Designing a minibinder against a Pseudomonas GNAT family N-acetyltransferase

The chemical problem at this site on a Pseudomonas GNAT family N-acetyltransferase was one of mixed character. Aliphatic and aromatic side chains lay among acids, bases and serines, spread over helices, strands and loops. A binder covering such a surface must bury nonpolar groups while leaving polar ones either paired or in water.

Target sequence: MHNGGGMLAIRPVEATDWQSYRDLRLRALRDSQEAFASTHERESGRDDDDWRTRVSAVASSSIAQAFFAHLNNEACGLVWCKASDVEPGVVEIFQMWVAPDARGIGAGSALLERAIKWAEDHGAARVRLGVTIADSPAMNLYKASGFHEVGAPEPLREDSALMSQSMELNLGPRPARKDARG

Starting binder, 68 residues: DFREEIEKDFLEFLAKLRGSGVRMREENREELWELFVEFLREQGRFSEDDREEIRSIFLALFLVMYPQ

In silico complex, binder last:
Amino acid sequence: MHNGGGMLAIRPVEATDWQSYRDLRLRALRDSQEAFASTHERESGRDDDDWRTRVSAVASSSIAQAFFAHLNNEACGLVWCKASDVEPGVVEIFQMWVAPDARGIGAGSALLERAIKWAEDHGAARVRLGVTIADSPAMNLYKASGFHEVGAPEPLREDSALMSQSMELNLGPRPARKDARG
Amino acid sequence: DFREEIEKDFLEFLAKLRGSGVRMREENREELWELFVEFLREQGRFSEDDREEIRSIFLALFLVMYPQ
């Protein structure tokens, strides 16, 4: 039986990976436009120096990290995580995607688990992401992983009919609830 | 190292900026740069000899925080 299995590995994106990163990111934007606030048209206009600089920046950062999923040594998925610029103790996840030919083998779950571990290693209390409101494997994955909805849906893009829902995962044994006296 | 120190300063800067209502967007990047330089000066952590290196780190941080 051949079930599309093989060696699945999750590894950090490194500065020398910028071409693979660009190719996979642009493929994600073309293939799954409804999953992202950005667009293929916008990002395909970046020149090589722009891509190289972005990838070098995340690879050398102490406040962000990107990961590939590889299947049989071929990059087939991405995730990007970073410290929140709004709320201390929160890590935000972006750009989560798995290529169609690598779906159904746990690559999305493995990417998410690695991003959550990165957040834990960096002392985060919570992990936050946005996901398009749809009957989708992504929504199901996040719910199964313990993420819950926070806040109201917002438009995915300024003039889009699609809505995005923020979701959050609490980490560790923190007294998670804000004591409101309220 | 110096990059890590500037990255920590940047996160502190963002925390203060949040209180002011100013948000990081591409169209206000240069204004944010000037505010960041002033923040570092107020902390006694800015030298003109380091300007180019700090600028480079700032631009990288801007890209990292808004990966779109």

All structures and outcomes described here were computed, and none was measured. In the starting model, the binder's first helix ran past target S62 and I63 toward the loop from D85 to P88. Its third helix lay against target R54, A57 and V58, and its short tail reached W80 and F94. Each trial altered binder residues in the parent sequence, meaning the best design up to that point, and was compared with it.

1. R3E with M65K came out far behind in the prediction. R3, in the first helix, had only grazed target S60, whereas M65, in the third, had rested against target I63, K82 and D85. The variant could not be placed reliably, so its new contacts were unknown. A lysine charge beside I63 and K82 may have been costly even with D85 nearby, but the charge reversal at position 3 could also have contributed. The parent was kept.

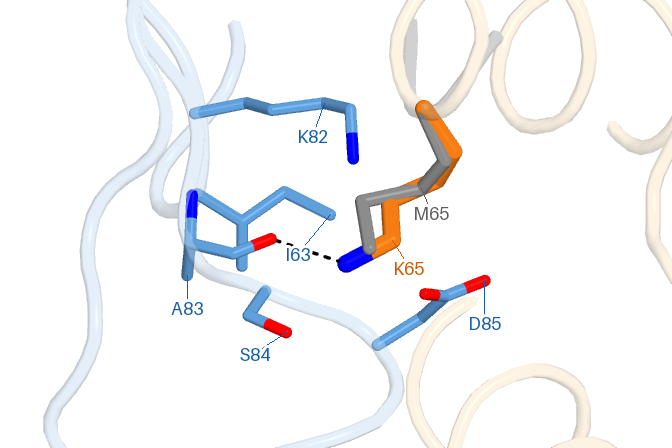
M65K is shown with target I63 and K82 through D85, with the old side chain in gray, the new one in orange and the target's residues in blue. Here and below, any dashes link polar atoms that lie close in one sampled model; the text goes by what most predictions agree on, which may be fewer bonds.

2. With E7D and A60D, the modelled interaction got stronger. In the first helix, D7 preserved the glutamate's hydrogen bonding to the side chain and backbone of target S62, while its packing moved from S62 to I63. In the third helix, D60 sat against target A57 as the alanine had. Binder R3 settled against target S60, and binder Y66 lost its hydrogen bond to target D85. A shorter acid may hold the serine loop with less loss of freedom, although neither change was tested alone. Both were carried forward.

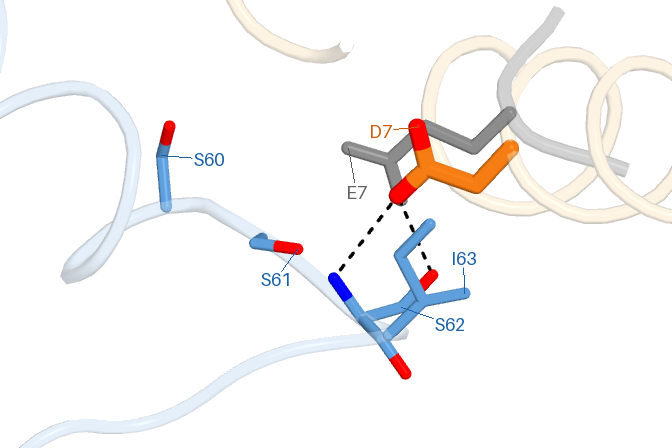
E7D is shown beside target S60, S61, S62 and I63.

3. The calculation strongly disfavored R3S with M65W. The parent's R3 had lain against target S60, and its M65 against target I63, K82 and D85, but no dependable binding mode emerged for the variant. A rigid indole may not have fitted where flexible methionine did, and serine may have been too short to reach S60. The two effects could not be separated, and both changes were dropped.

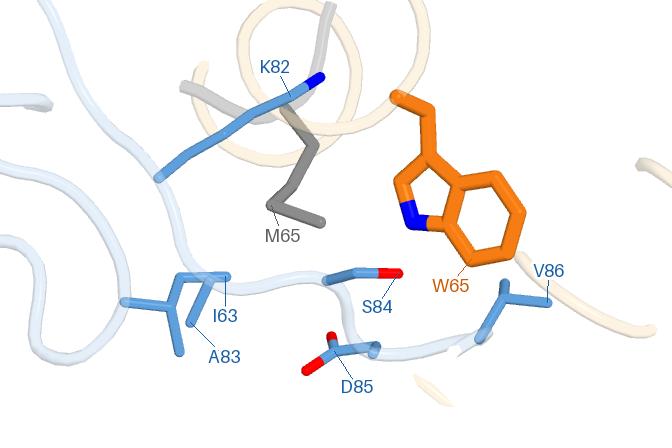
M65W is shown with target I63 and K82 through V86.

4. R3Q and L11E together made the modelled interaction much weaker, leaving no trustworthy pose. R3 had contacted target S60, and L11, further along the first helix, had covered target I63 and A83. Those nonpolar side chains offer a carboxylate nothing in exchange for the water it would shed. That made L11E a plausible culprit, though the loss of R3 again confounded the result. The parent stayed.

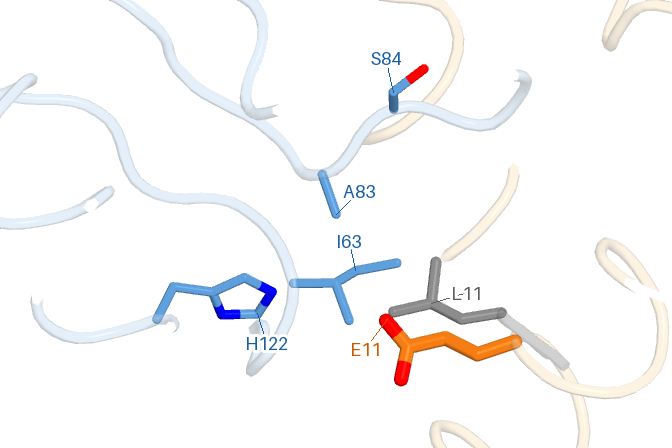
L11E is shown near target I63, A83, S84 and H122.

5. P67E left the prediction essentially level. This tail proline had lain on target W80 and F94. The glutamate gave up that packing and formed a salt bridge with target R54, while binder Q68 moved onto F94. The new charge pair seems to have roughly paid for the lost ring contacts, and the change was not adopted.

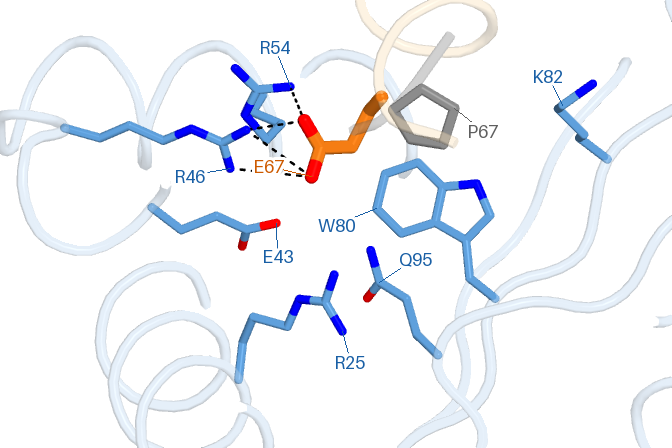
P67E is shown among target R25, E43, R46, R54, W80, K82 and Q95.

6. The pair V64Q and Q68M fell far behind in the prediction. V64, near the end of the third helix, had nestled among target A57, V58 and A64, and the terminal Q68 had made a backbone hydrogen bond with target S38. The variant's position on the target was too uncertain to interpret. A longer, polar glutamine would be expected to suit that small hydrophobic patch poorly, but the methionine could not be cleared of blame. Neither change was kept.

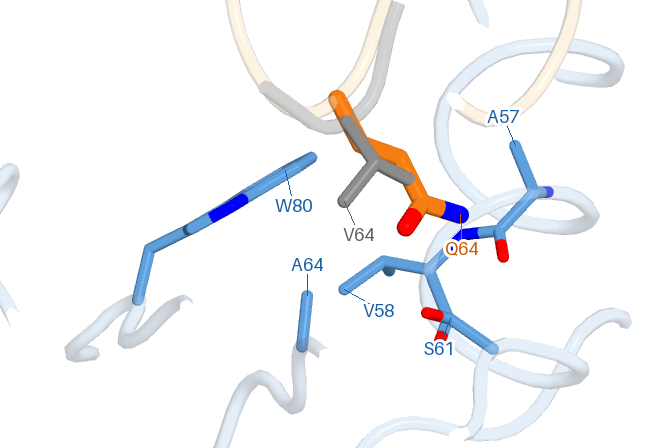
V64Q is shown with target A57, V58, S61, A64 and W80, with the variant laid onto the earlier design's pose.

7. E4T made no appreciable difference to the modelled interaction. Glutamate and threonine alike only brushed target S62 from the start of the first helix, suggesting that this peripheral position had little need of a charge. The parent was retained.

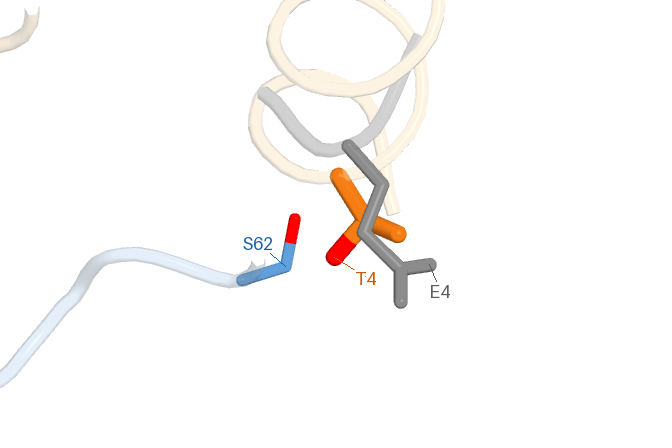
E4T is shown next to target S62.

8. L14F with L63Y was heavily disfavored by the calculation. In the first helix L14 had leaned on target D85, and in the third L63 had met target T53 and R54. With aromatic rings at both positions, no credible complex was predicted. Either ring might have crowded the interface or disturbed the binder's own packing, and the pair was discarded.

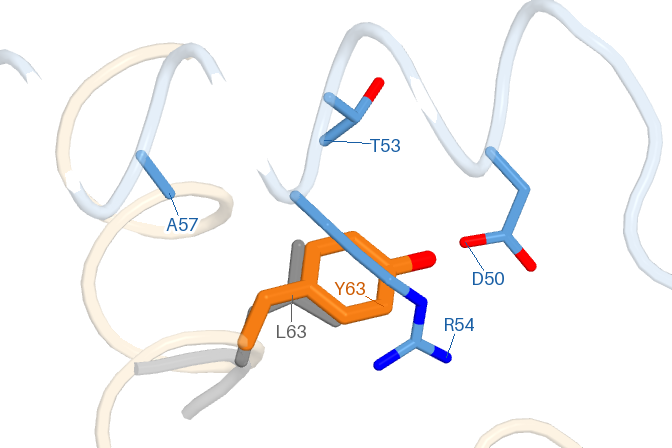
L63Y is shown near target D50, T53, R54 and A57.

9. R18H came out about even with the parent in the prediction. From the first helix, the arginine had touched target V86 and hydrogen bonded to its backbone. Histidine kept the packing but lost the bond, which implied that this probably exposed bond was worth little. Arginine stayed in place.

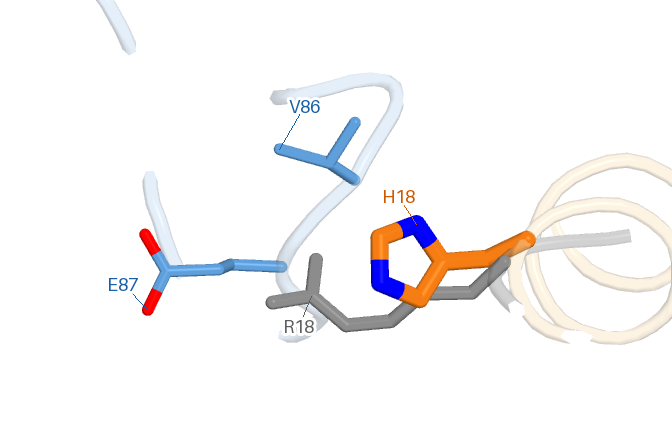
R18H is shown with target V86 and E87.

10. A15H strengthened the modelled interaction. The alanine, in the first helix, had made no persistent contact with the target. Histidine reached the backbone of target S84 with a hydrogen bond and lay along D85, V86, E87 and P88, while binder Y66 packed against D85 and regained its hydrogen bond there. A flat, polar ring probably suited this loop because it could cover surface and satisfy an exposed backbone group at once. This single change gave the new parent.

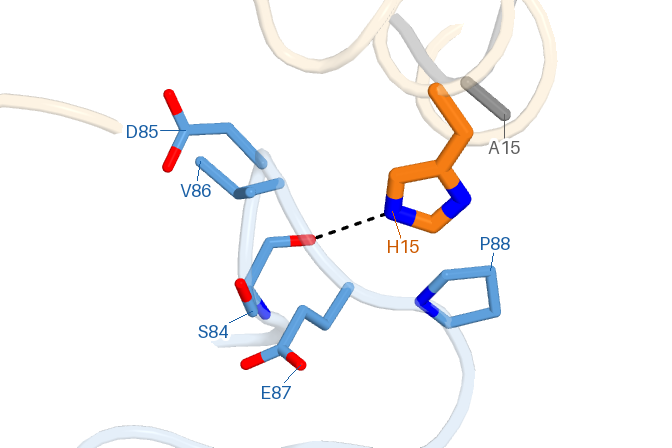
A15H is shown along the target stretch from S84 to P88.

11. P67E combined with Q68R came out ahead in the prediction. In the parent's tail, P67 had rested on target W80 and F94, and Q68 had hydrogen bonded to target R42. E67 now kept the aromatic packing, formed a salt bridge with target R54, hydrogen bonded to Q95 and made a backbone hydrogen bond with K82. R68 paired with target E92 and made a backbone hydrogen bond with Q95. Elsewhere, binder R18 gained a salt bridge to target D85, and binder M65 traded packing on K82 for a backbone hydrogen bond. There were apparent costs: E67 lay near target E43 and R68 near target K82, both like charges, and binder L63 and V64 lost contact with target R54 and A64, respectively. Since P67E alone had been neutral in an earlier parent, the arginine or the combination probably mattered, but Q68R was never tested alone. Both were carried forward.

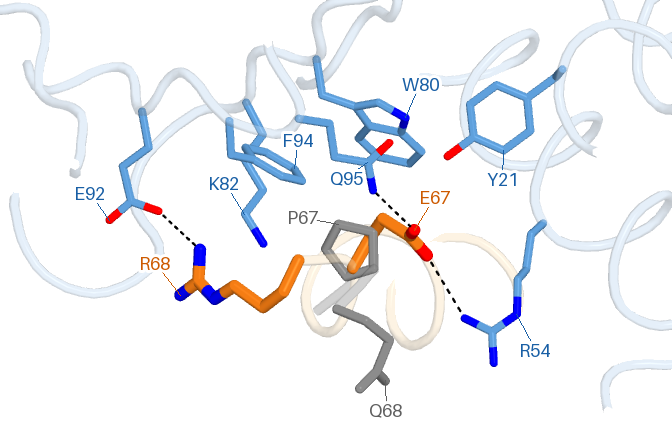
P67E and Q68R are shown with target Y21, R54, W80, K82, E92, F94 and Q95.

12. The modelled interaction became much weaker with H15N and M65K. H15 had bonded to the backbone of target S84 and covered D85 and P88, while M65 had touched D85 and made a backbone hydrogen bond with K82. No well-defined pose remained. Asparagine offers less surface than histidine, and lysine at 65 had now appeared in two severe losses, though each time with another change. The parent was kept.

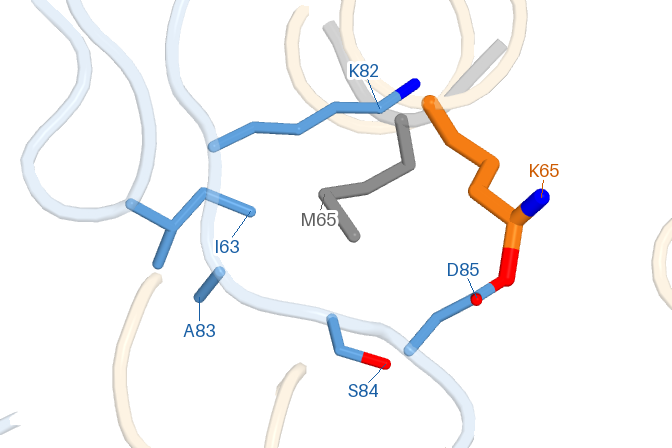
M65K is shown with target I63, K82, A83, S84 and D85.

13. Y66P was disfavored by the calculation. The tyrosine, at the end of the third helix, was by now only skimming target K82, and proline made no lasting contact. The neighboring binder E67 lost its W80 packing and its backbone bond to K82, and binder R18 lost its salt bridge to D85. A new bridge from E67 to target R46 and restored packing by binder L63 and V64 did not compensate. Proline lacks an amide hydrogen and restricts the backbone, so it probably distorted the helix end and redirected the tail. It was not adopted.

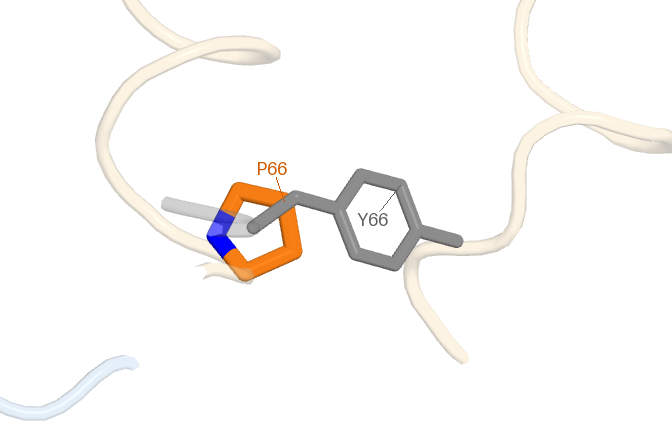
Y66P is shown in close-up, with no target residue near enough to be drawn.

14. M65N on its own weakened the modelled interaction. Where methionine had packed against target D85 and made a backbone hydrogen bond with K82, asparagine scarcely reached either, and the binder shifted. Binder E67 lost target R54 and W80, and binder R18 lost D85, although L63 regained target R54 and R68 found the backbone of target A37. Together with the less clear-cut lysine and tryptophan results, this suggested that a long, flexible, uncharged side chain helped seat the helix. Methionine was retained.

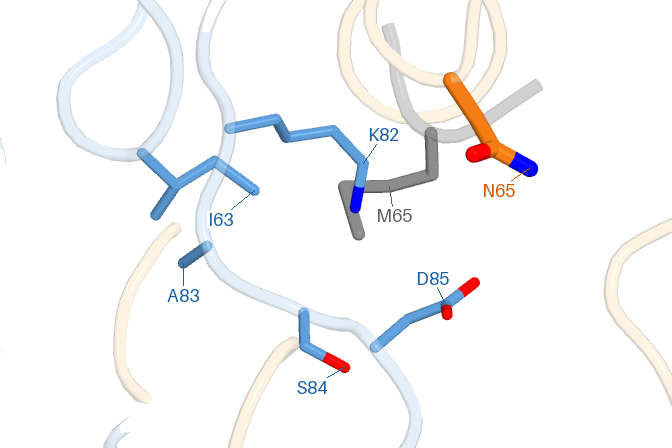
M65N is shown beside target I63 and K82 through D85.

15. The calculation was indifferent to E4D. Binder E4 had been lying against target S62, and the shorter aspartate made only glancing contact. As with threonine, little seemed to depend on this edge position, and the parent stood.

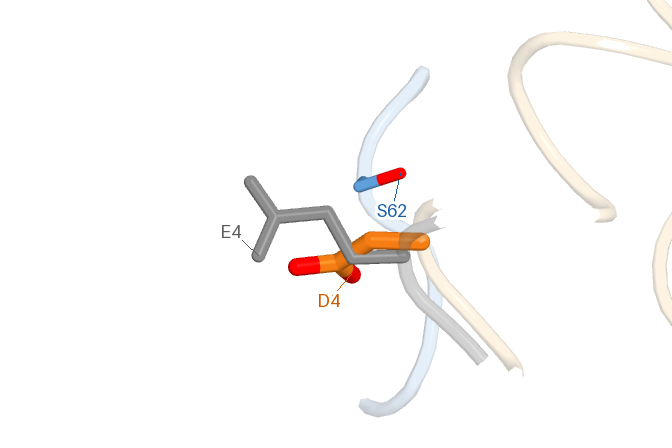
E4D is shown next to target S62.

16. Y66Q was favored by the calculation. Like the tyrosine, glutamine made only a faint contact with target K82. Binder V64 gained a backbone hydrogen bond with K82, and binder R18 exchanged its D85 salt bridge for a hydrogen bond to the backbone of target V86. The residue's own contacts did not explain the gain. Glutamine, unlike proline, is comfortable in a helix and may have let its neighbors settle without a bulky ring beside them. The change was kept.

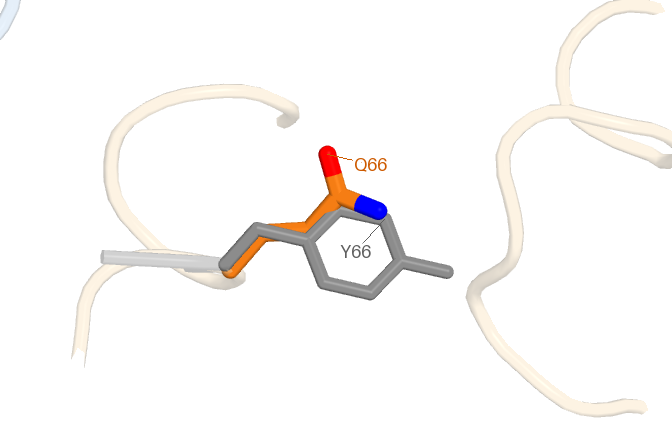
Y66Q is shown in close-up, with no target residue within drawing range.

The best design overall came from trial 16 and carried E7D, A15H, A60D, Y66Q, P67E and Q68R. It came out far ahead of the starting binder in the prediction, with a confidently modelled interface.

Final sequence: DFREEIDKDFLEFLHKLRGSGVRMREENREELWELFVEFLREQGRFSEDDREEIRSIFLDLFLVMQER

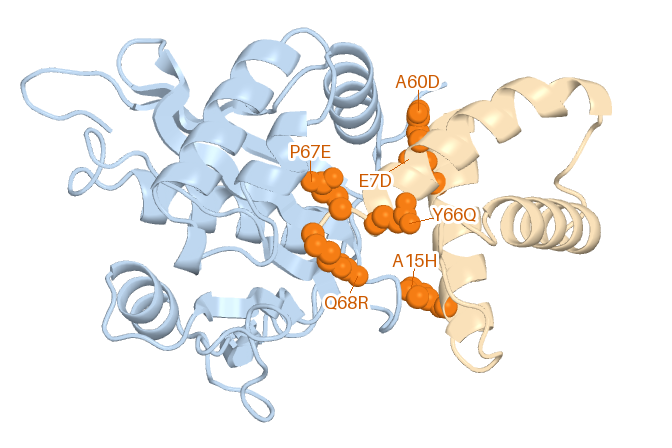
The whole final complex is shown with the target in pale blue, the binder in pale orange and the side chains that differ from the start as orange spheres.

Along the binder's first helix, the predictions favored polar groups that could reach the target's loop backbone. Histidine at 15, against target S84 through P88, was the clearest case, and aspartate at 7, bonded to target S62, was adopted together with aspartate at 60. Positions 4 and 18 tolerated the substitutions tried.

In the middle of the interface, the predictions favored keeping aliphatic side chains: binder L11 by target A83, L14 by D85, L63 by T53 and A57, V64 by A57 and V58, and M65 by I63 and D85. Binder L61 also covered I63 but was never varied. Charged, polar or aromatic replacements in this group are best avoided, though only M65N was tested alone. The same caution applies to binder R3, which was replaced only in pairs that fared badly.

At the C-terminus, the predictions favored glutamine over tyrosine at 66 and disfavored proline there. Beyond it they favored an acid at 67, reaching target R54 while lying on W80 and F94, together with an arginine at 68 to meet target E92.